# Editing a helical minibinder against a bacterial enamine/imine deaminase

The starting design was a 63-residue minibinder whose two helices and connecting loop lay against a largely helical face of a bacterial enamine/imine deaminase. Every structure and outcome here was predicted by computation, not measured by experiment.

Target sequence: MRKIQVKDVPEPKGHYTPAIESGGLVFASGMLPVDLGTGAPIMGSFEEQLEVLFFNLGALLKSAGCTKDDVVKITAYISDIALWARFNAAYSAFFEGHKPARTVVPLGGKLHYGLDVEIEFVAERR

Starting design: SELEEALRIVQAARRRLEPIVDAAMRALGSSPDDDLSEDLRLLRVLRATRRIERELEARIAAQ

Predicted starting complex, target first:
Amino acid sequence: MRKIQVKDVPEPKGHYTPAIESGGLVFASGMLPVDLGTGAPIMGSFEEQLEVLFFNLGALLKSAGCTKDDVVKITAYISDIALWARFNAAYSAFFEGHKPARTVVPLGGKLHYGLDVEIEFVAERR
Amino acid sequence: SELEEALRIVQAARRRLEPIVDAAMRALGSSPDDDLSEDLRLLRVLRATRRIERELEARIAAQ
């Protein structure tokens, strides 16, 4: 088992690890659209939240020694079903031709800090 | 006005930054050896530019 930490990002203060590699797989904690350096939540549009969220996803993948093509499972949480199409547009742009197994859960309520989206993933170390 | 000229300048900066950041985001996660520090800096500048734009728009609307 190997704990994964994004370089130059403070360790989380909560009782969790950003990602863990075990058995050839990488298990990522839910990521929120927060600035990686400051931890400040993104107080902009849903598209601005998505932009930062996918940056954070890419950063964690890099720290795990993975690429987006190594992602096997995505679970996404959105605050409102009305955001589905806008979420899917950014998601498709990030993954391009790669199609992970996917679940998207509309919560009917805001995530931590009043944010609208959170993603967790499983990736394969190759 | 001074505010309207400032808004035009900020909008021009945003329009130049957006395709650069979009290209970096599309490349993000494509190689485990990528240096993300430059991309983070660019993303932060774009976000700050958008915030300033919204503040200027609000001030103009309040005139």

The binder's Met25, Leu28, Asp39, Leu40 and Leu43 gathered around target Phe55. On one side, the end of helix 1 and the loop made backbone hydrogen bonds to target Lys68 and Lys62. Along helix 2, Arg44, Arg50 and Arg54 paired with the target's acidic Asp35, Glu48 and Glu51. Each design below edited the current lead, initially this starting binder.

## 1. Leu40→Val and Arg50→Tyr

Leu40 rested on target Phe55, and Arg50 formed salt bridges with target Glu48 and Glu51. The prediction was a worse binder, with no reliable placement on the target. A shorter hydrophobic side chain and a lost charge were both plausible causes.

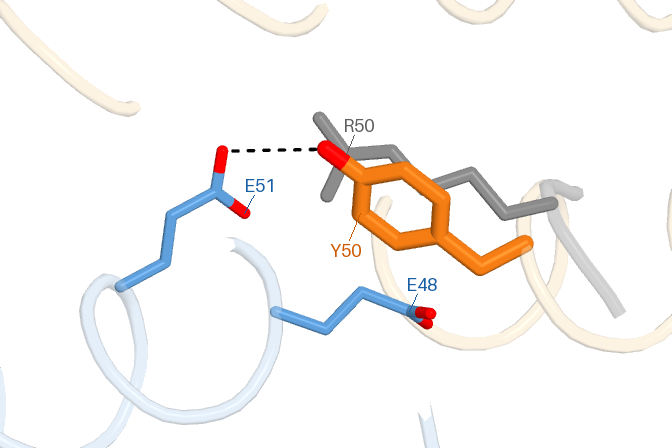
Arg50→Tyr, with the old side chain in gray, the new one in orange, and target Glu48 and Glu51 in blue. Throughout, dashed lines are the polar contacts of just the one model drawn; some don't hold up in repeat predictions, and the text doesn't count them.

## 2. Asp34→Glu and Arg50→Lys

Asp34 lay against target Lys62 and hydrogen-bonded to it through the backbone, while Arg50 bridged the two target glutamates. Essentially no effect on affinity was predicted, and the lead stayed. Glu34 only grazed Lys62, and Lys50 paired with Glu51 alone. A new backbone bond from binder Pro32 to Lys62 may have compensated.

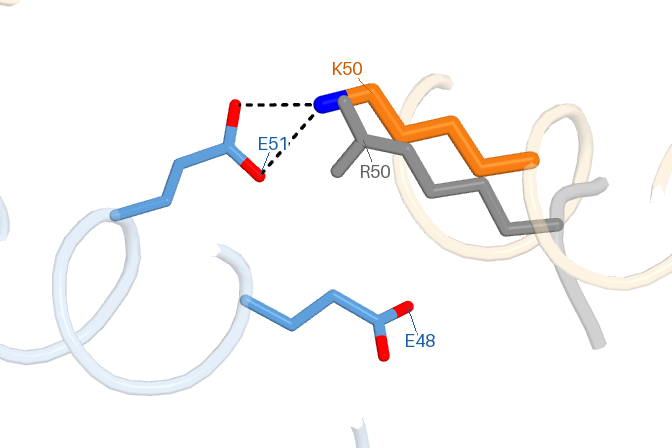
Arg50→Lys beside target Glu48 and Glu51.

## 3. Leu28→Met and Leu36→Arg

Leu28 touched target Phe55 and Gly58, and binder Leu36 touched target Ala59 and Lys62. Following these edits, the binder was expected to hold less tightly. No dependable pose emerged, though an arginine near hydrophobic surface and a lysine was possibly unwelcome.

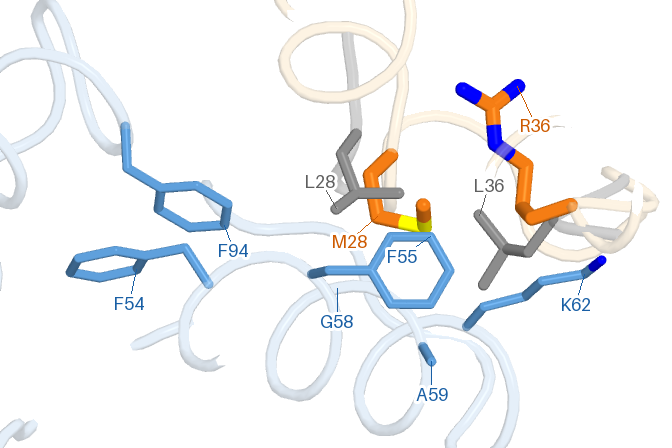
Leu28→Met and Leu36→Arg near target Phe55, Gly58, Ala59 and Lys62.

## 4. Gly29→Ala

Gly29, late in helix 1, shared a backbone hydrogen bond with target Lys68. Checked in silico, the edit looked like an upgrade, and this became the current lead. Ala29 kept the bond and added packing against target Lys68 and Phe94, while binder Ser30 gained a hydrogen bond to Lys68. The methyl group probably filled a small gap and may also have steadied the helix.

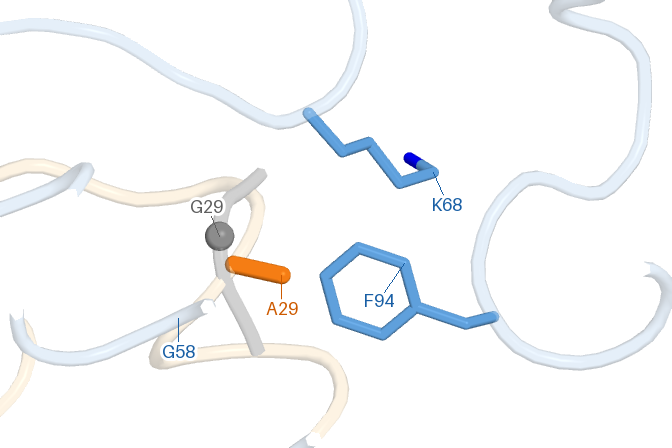
Gly29→Ala among target Gly58, Lys68 and Phe94.

## 5. Met25→Ile and Arg50→Lys

Met25 lay across target Glu51, Phe54 and Phe55, and Arg50 now paired only with Glu51. The modelled result was a poorer binder. Both replacements kept those partners, and Ile25 even reached target Phe94, so their contacts did not explain the decline.

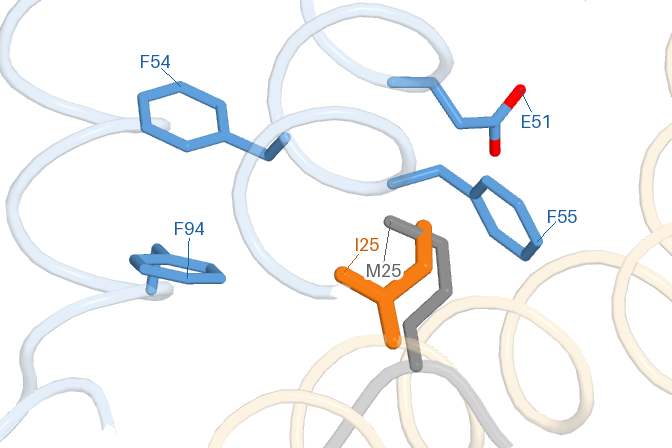
Met25→Ile against target Glu51, Phe54, Phe55 and Phe94.

## 6. Arg26→Glu and Leu43→Tyr

Arg26 merely brushed target Glu96, whereas Leu43 sat on target Glu51 and Phe55. The predicted effect on affinity was strongly detrimental, and the binder's placement became uncertain. Tyrosine may have been too bulky for this central site, but the charge reversal could also have contributed.

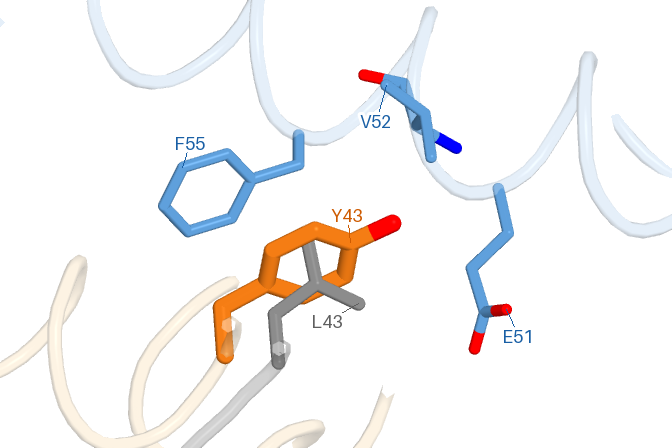
Leu43→Tyr near target Glu51, Val52 and Phe55.

## 7. Pro32→Glu and Arg47→Leu

The backbone of Pro32 bonded to target Lys62, and Arg47 leaned on target Ile42. With these edits, the binder was predicted to hold far more tightly, and it became the current lead.

Glu32 found no lasting partner, while Leu47 settled against target Glu48. Nearby, binder Leu43 regained target Val52, and binder Arg50 packed against Glu48. Leucine may have seated helix 2 better, although the loop edit could share the credit.

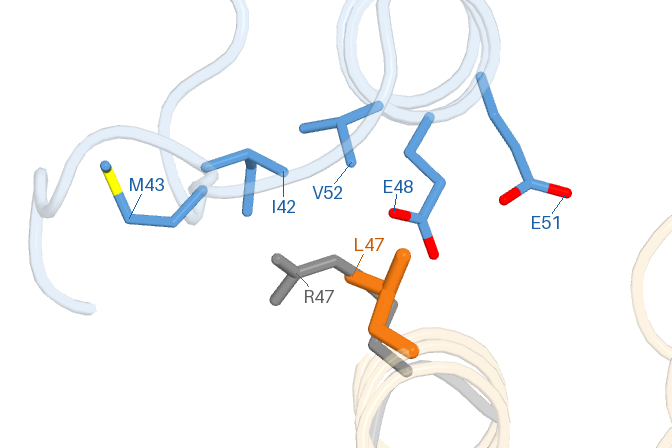
Arg47→Leu among target Ile42, Glu48, Glu51 and Val52.

## 8. Arg44→Thr and Arg50→Met

Arg44 formed a salt bridge with target Asp35, as Arg50 did with target Glu48 and Glu51. In silico, this looked like a severe downgrade. Thr44 lost steady contact, and Met50 lay against target Glu47, Glu48 and Glu51 with no charge to offer. Leaving these acids without their arginine partners probably accounted for the loss.

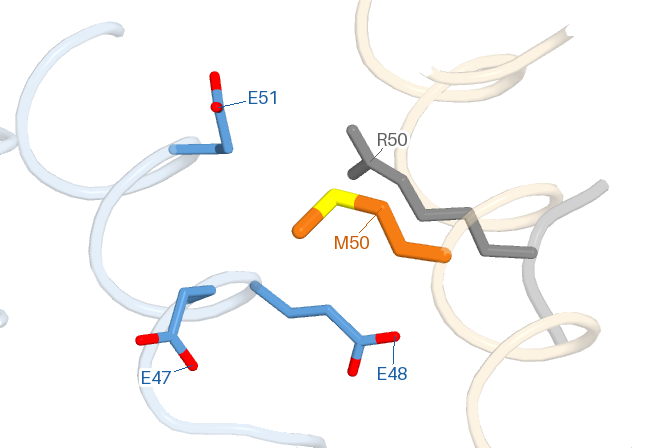
Arg50→Met beside target Glu47, Glu48 and Glu51.

## 9. Leu36→Phe

Binder Leu36, early in helix 2, touched target Phe55 and Ala59. The prediction was a much worse binder. The ring kept both contacts and reached the target's Val6, Val9 and Leu36, but binder Met25 lost target Phe54. The extra bulk perhaps disturbed the central fit despite covering more surface.

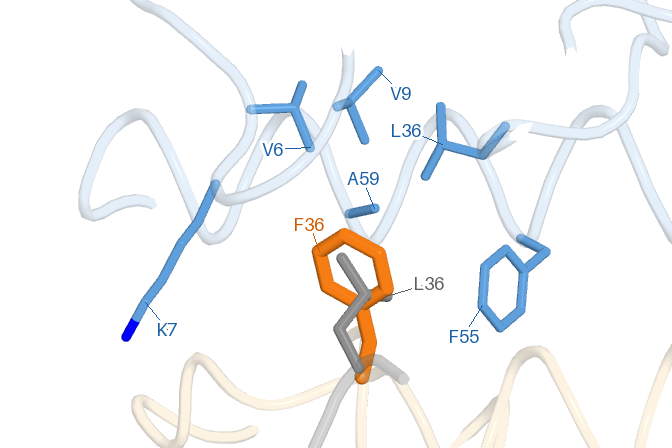
Binder Leu36→Phe among target Val6, Val9, Leu36, Phe55 and Ala59.

## 10. Leu43→Ile

Leu43 nestled against target Glu51, Val52 and Phe55. The computed effect on affinity was detrimental. Ile43 had the same neighbours, so the contacts offered no explanation. Its branching near the backbone may have suited the helix less well.

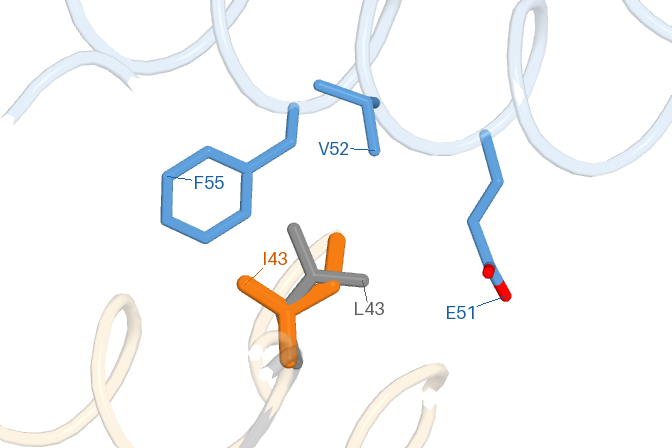
Leu43→Ile against target Glu51, Val52 and Phe55.

## 11. Arg44→Ser

Arg44 reached from helix 2 to pair with Asp35 in a target loop. After this edit, binding was expected to be far weaker. Ser44 scarcely reached Asp35, and the binder's loop contacts rearranged around target Lys62. This single edit showed that position 44 mattered, most likely through arginine's length and charge.

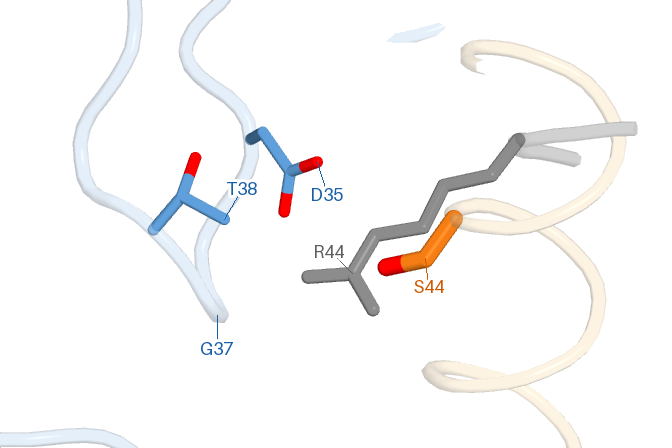
Arg44→Ser near target Asp35, Gly37 and Thr38.

## 12. Ser30→Asn and Asp34→Thr

Ser30 hydrogen-bonded to target Lys68, while Asp34 by now only skimmed target Lys62. Computationally the pair looked like an upgrade, and both edits entered the current lead. Asn30 kept the bond, Thr34 packed against Lys62, and the backbone bond to that lysine moved from binder Asp33 to Glu32. A snugger loop was plausible, though neither edit was tested alone.

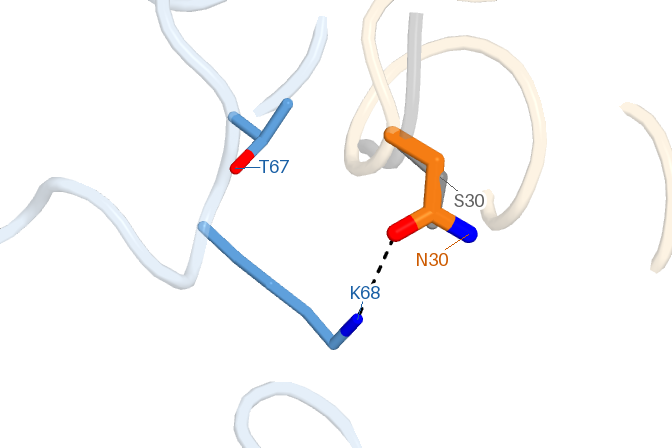
Ser30→Asn beside target Thr67 and Lys68.

## 13. Asp39→Met and Leu47→Arg

Asp39 lay against target Phe55, and Leu47 against target Glu48. This was modelled as a far worse binder. Met39 still touched Phe55, Arg47 returned to target Ile42, and binder Thr34 left target Lys62. That fitted a preference for leucine at 47, but losing the aspartate could also have been responsible.

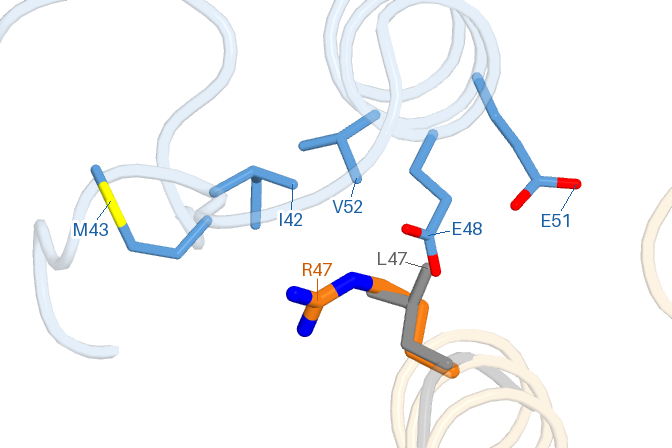
Leu47→Arg among target Ile42, Glu48, Glu51 and Val52.

## 14. Asp39→Ile and Leu46→His

Asp39 bordered target Phe55, and Leu46 hardly reached target Glu51. The expected effect on affinity was very damaging. Ile39 stayed on Phe55 and His46 hydrogen-bonded to Glu51, but binder Met25 and Thr34 lost packing against target Glu51 and Lys62, respectively. The new bond apparently could not offset the other changes.

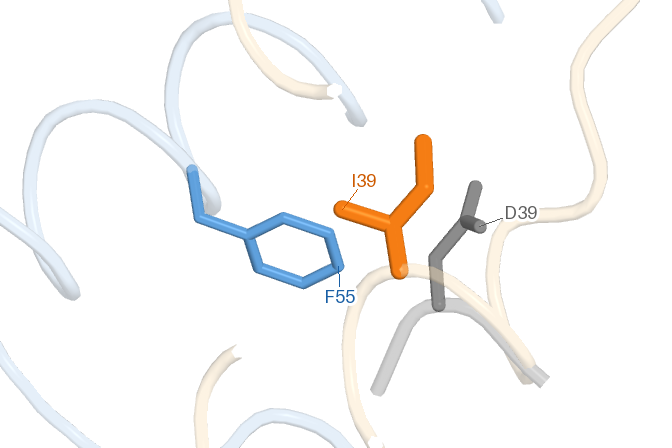
Asp39→Ile beside target Phe55.

## 15. Met25→Glu and Arg26→Ala

Met25 spanned target Glu51, Phe54 and Phe55, while Arg26 had no regular partner. Following these edits, the binder was predicted to hold less tightly. Glu25 retained only Phe54, and Ala26 stayed unengaged. A carboxylate probably suited this aromatic patch poorly, especially beside another acid.

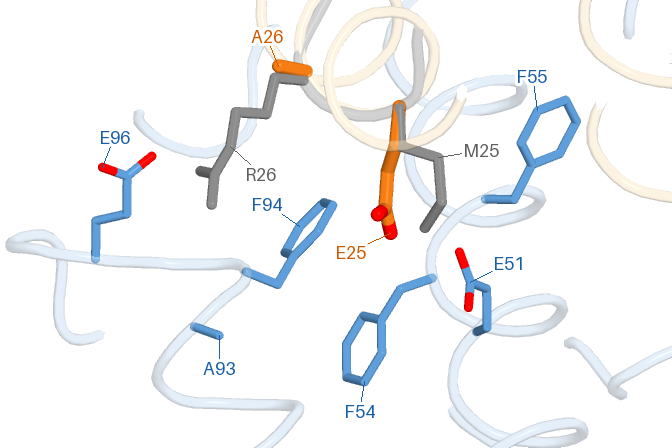
Met25→Glu and Arg26→Ala near target Glu51, Phe54, Phe55 and Glu96.

## 16. Arg44→Lys and Leu46→His

Arg44 paired with target Asp35, and Leu46 sat at the fringe of target Glu51. Checked in silico, the design looked like a large downgrade. Lys44 kept the salt bridge and His46 remained marginal, while binder Leu43 lost Glu51. Charge alone may not have replaced arginine's broad hydrogen-bonding group, or histidine, shared with design 14, may have been the liability.

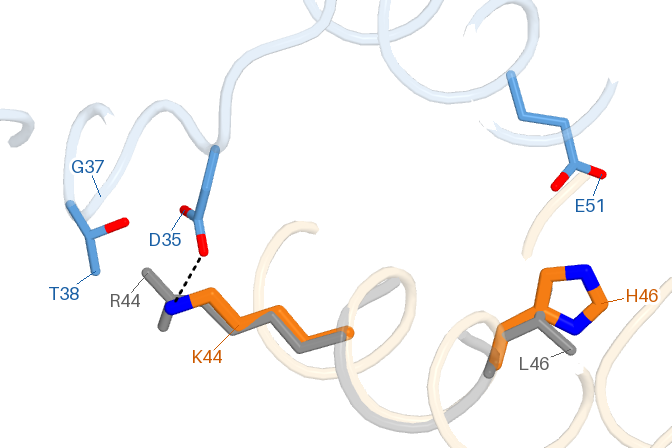
Arg44→Lys and Leu46→His near target Asp35 and Glu51.

## 17. Leu28→Phe and Leu36→Ile

Both binder leucines touched target Phe55, and Leu28 also covered target Gly58. The prediction was a weaker binder. Both replacements reached target Ala59, and Phe28 also engaged target Lys62. However, binder Met25 lost target Glu51 and Phe54, and binder Ala29 lost its backbone bond to target Lys68. The larger ring may have displaced helix 1.

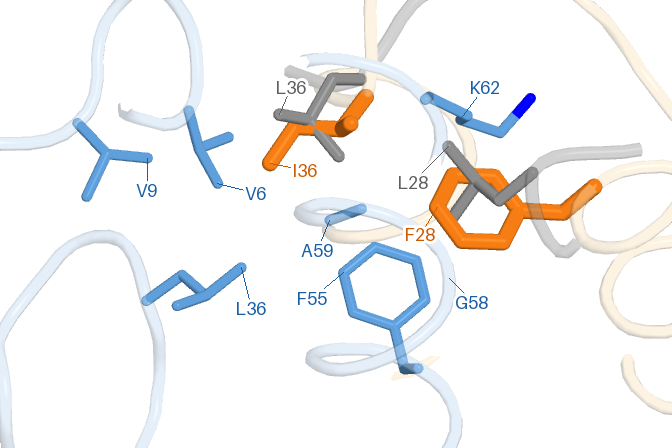
Leu28→Phe and Leu36→Ile near target Phe55, Gly58, Ala59 and Lys62.

## 18. Leu43→Glu

Leu43 rested on target Glu51 and Phe55. The predicted effect on affinity was severely detrimental. Glu43 brought a negative charge close to Glu51, and binder Leu36 and Asp39 came away from Phe55. Repulsion and the cost of burying a carboxylate were the likely causes.

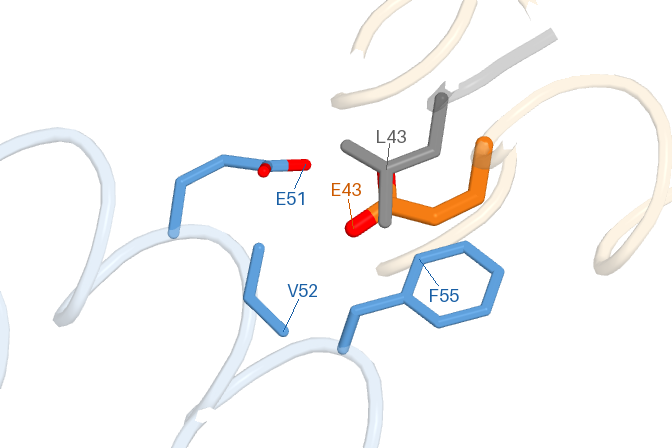
Leu43→Glu against target Glu51, Val52 and Phe55.

## 19. Thr34→Trp and Leu47→Asn

Thr34 leaned on target Lys62, and Leu47 on target Glu48. After these edits, far weaker binding was expected. Trp34 kept Lys62, but Asn47 lost Glu48 and only grazed target Ile42, Glu51 and Val52. This again suggested that leucine's packing mattered, though tryptophan's bulk could also have hurt.

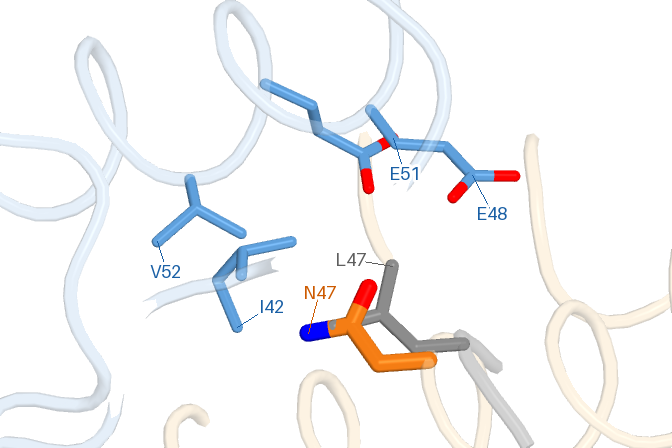
Leu47→Asn among target Ile42, Glu48, Glu51 and Val52.

## The final design and what the target wants

Design 12 was the best overall, predicted to bind far better than the start. It carried Gly29→Ala, Ser30→Asn, Pro32→Glu, Asp34→Thr and Arg47→Leu, and its interface was modelled with confidence.

Final design: SELEEALRIVQAARRRLEPIVDAAMRALANSEDTDLSEDLRLLRVLLATRRIERELEARIAAQ

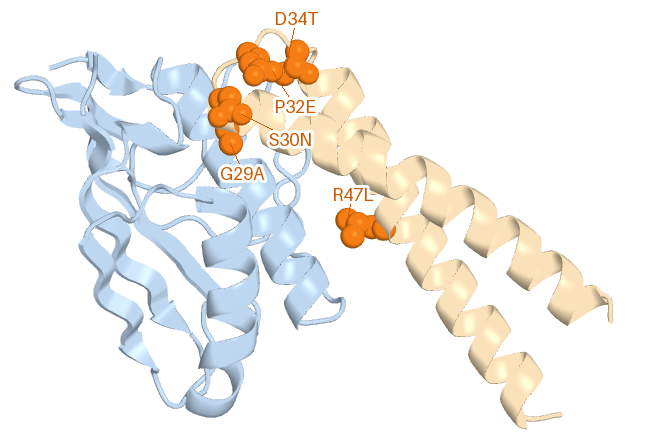
The final complex, with the target in pale blue, the binder in pale orange, and side chains that differ from the start as orange spheres.

The predictions favored a closely fitted, mostly aliphatic cluster around target Phe55, formed by binder Met25, Leu28, Leu36, Leu40 and Leu43, with Asp39 alongside. Leucine was preferred at 43 even over isoleucine. Alanine at 29, against target Lys68 and Phe94, was the only gain traced to a single edit.

Along helix 2, they favored Arg44 for target Asp35 and a positive side chain at 50 for target Glu51. Arg54 also paired with target Glu48 but was never varied. Support for hydrophobic Leu47, hydrogen-bonding Asn30, and Glu32 and compact Thr34 in the loop beside target Lys62 came only from paired edits.

The predictions argued against acids at binder positions 25 and 43, aromatic bulk in the central cluster, and removing the positive charges that faced the target's acids. Several designs touched more of the target and still fared worse, so preserving the fit around target Phe55 appeared to matter more than extending it.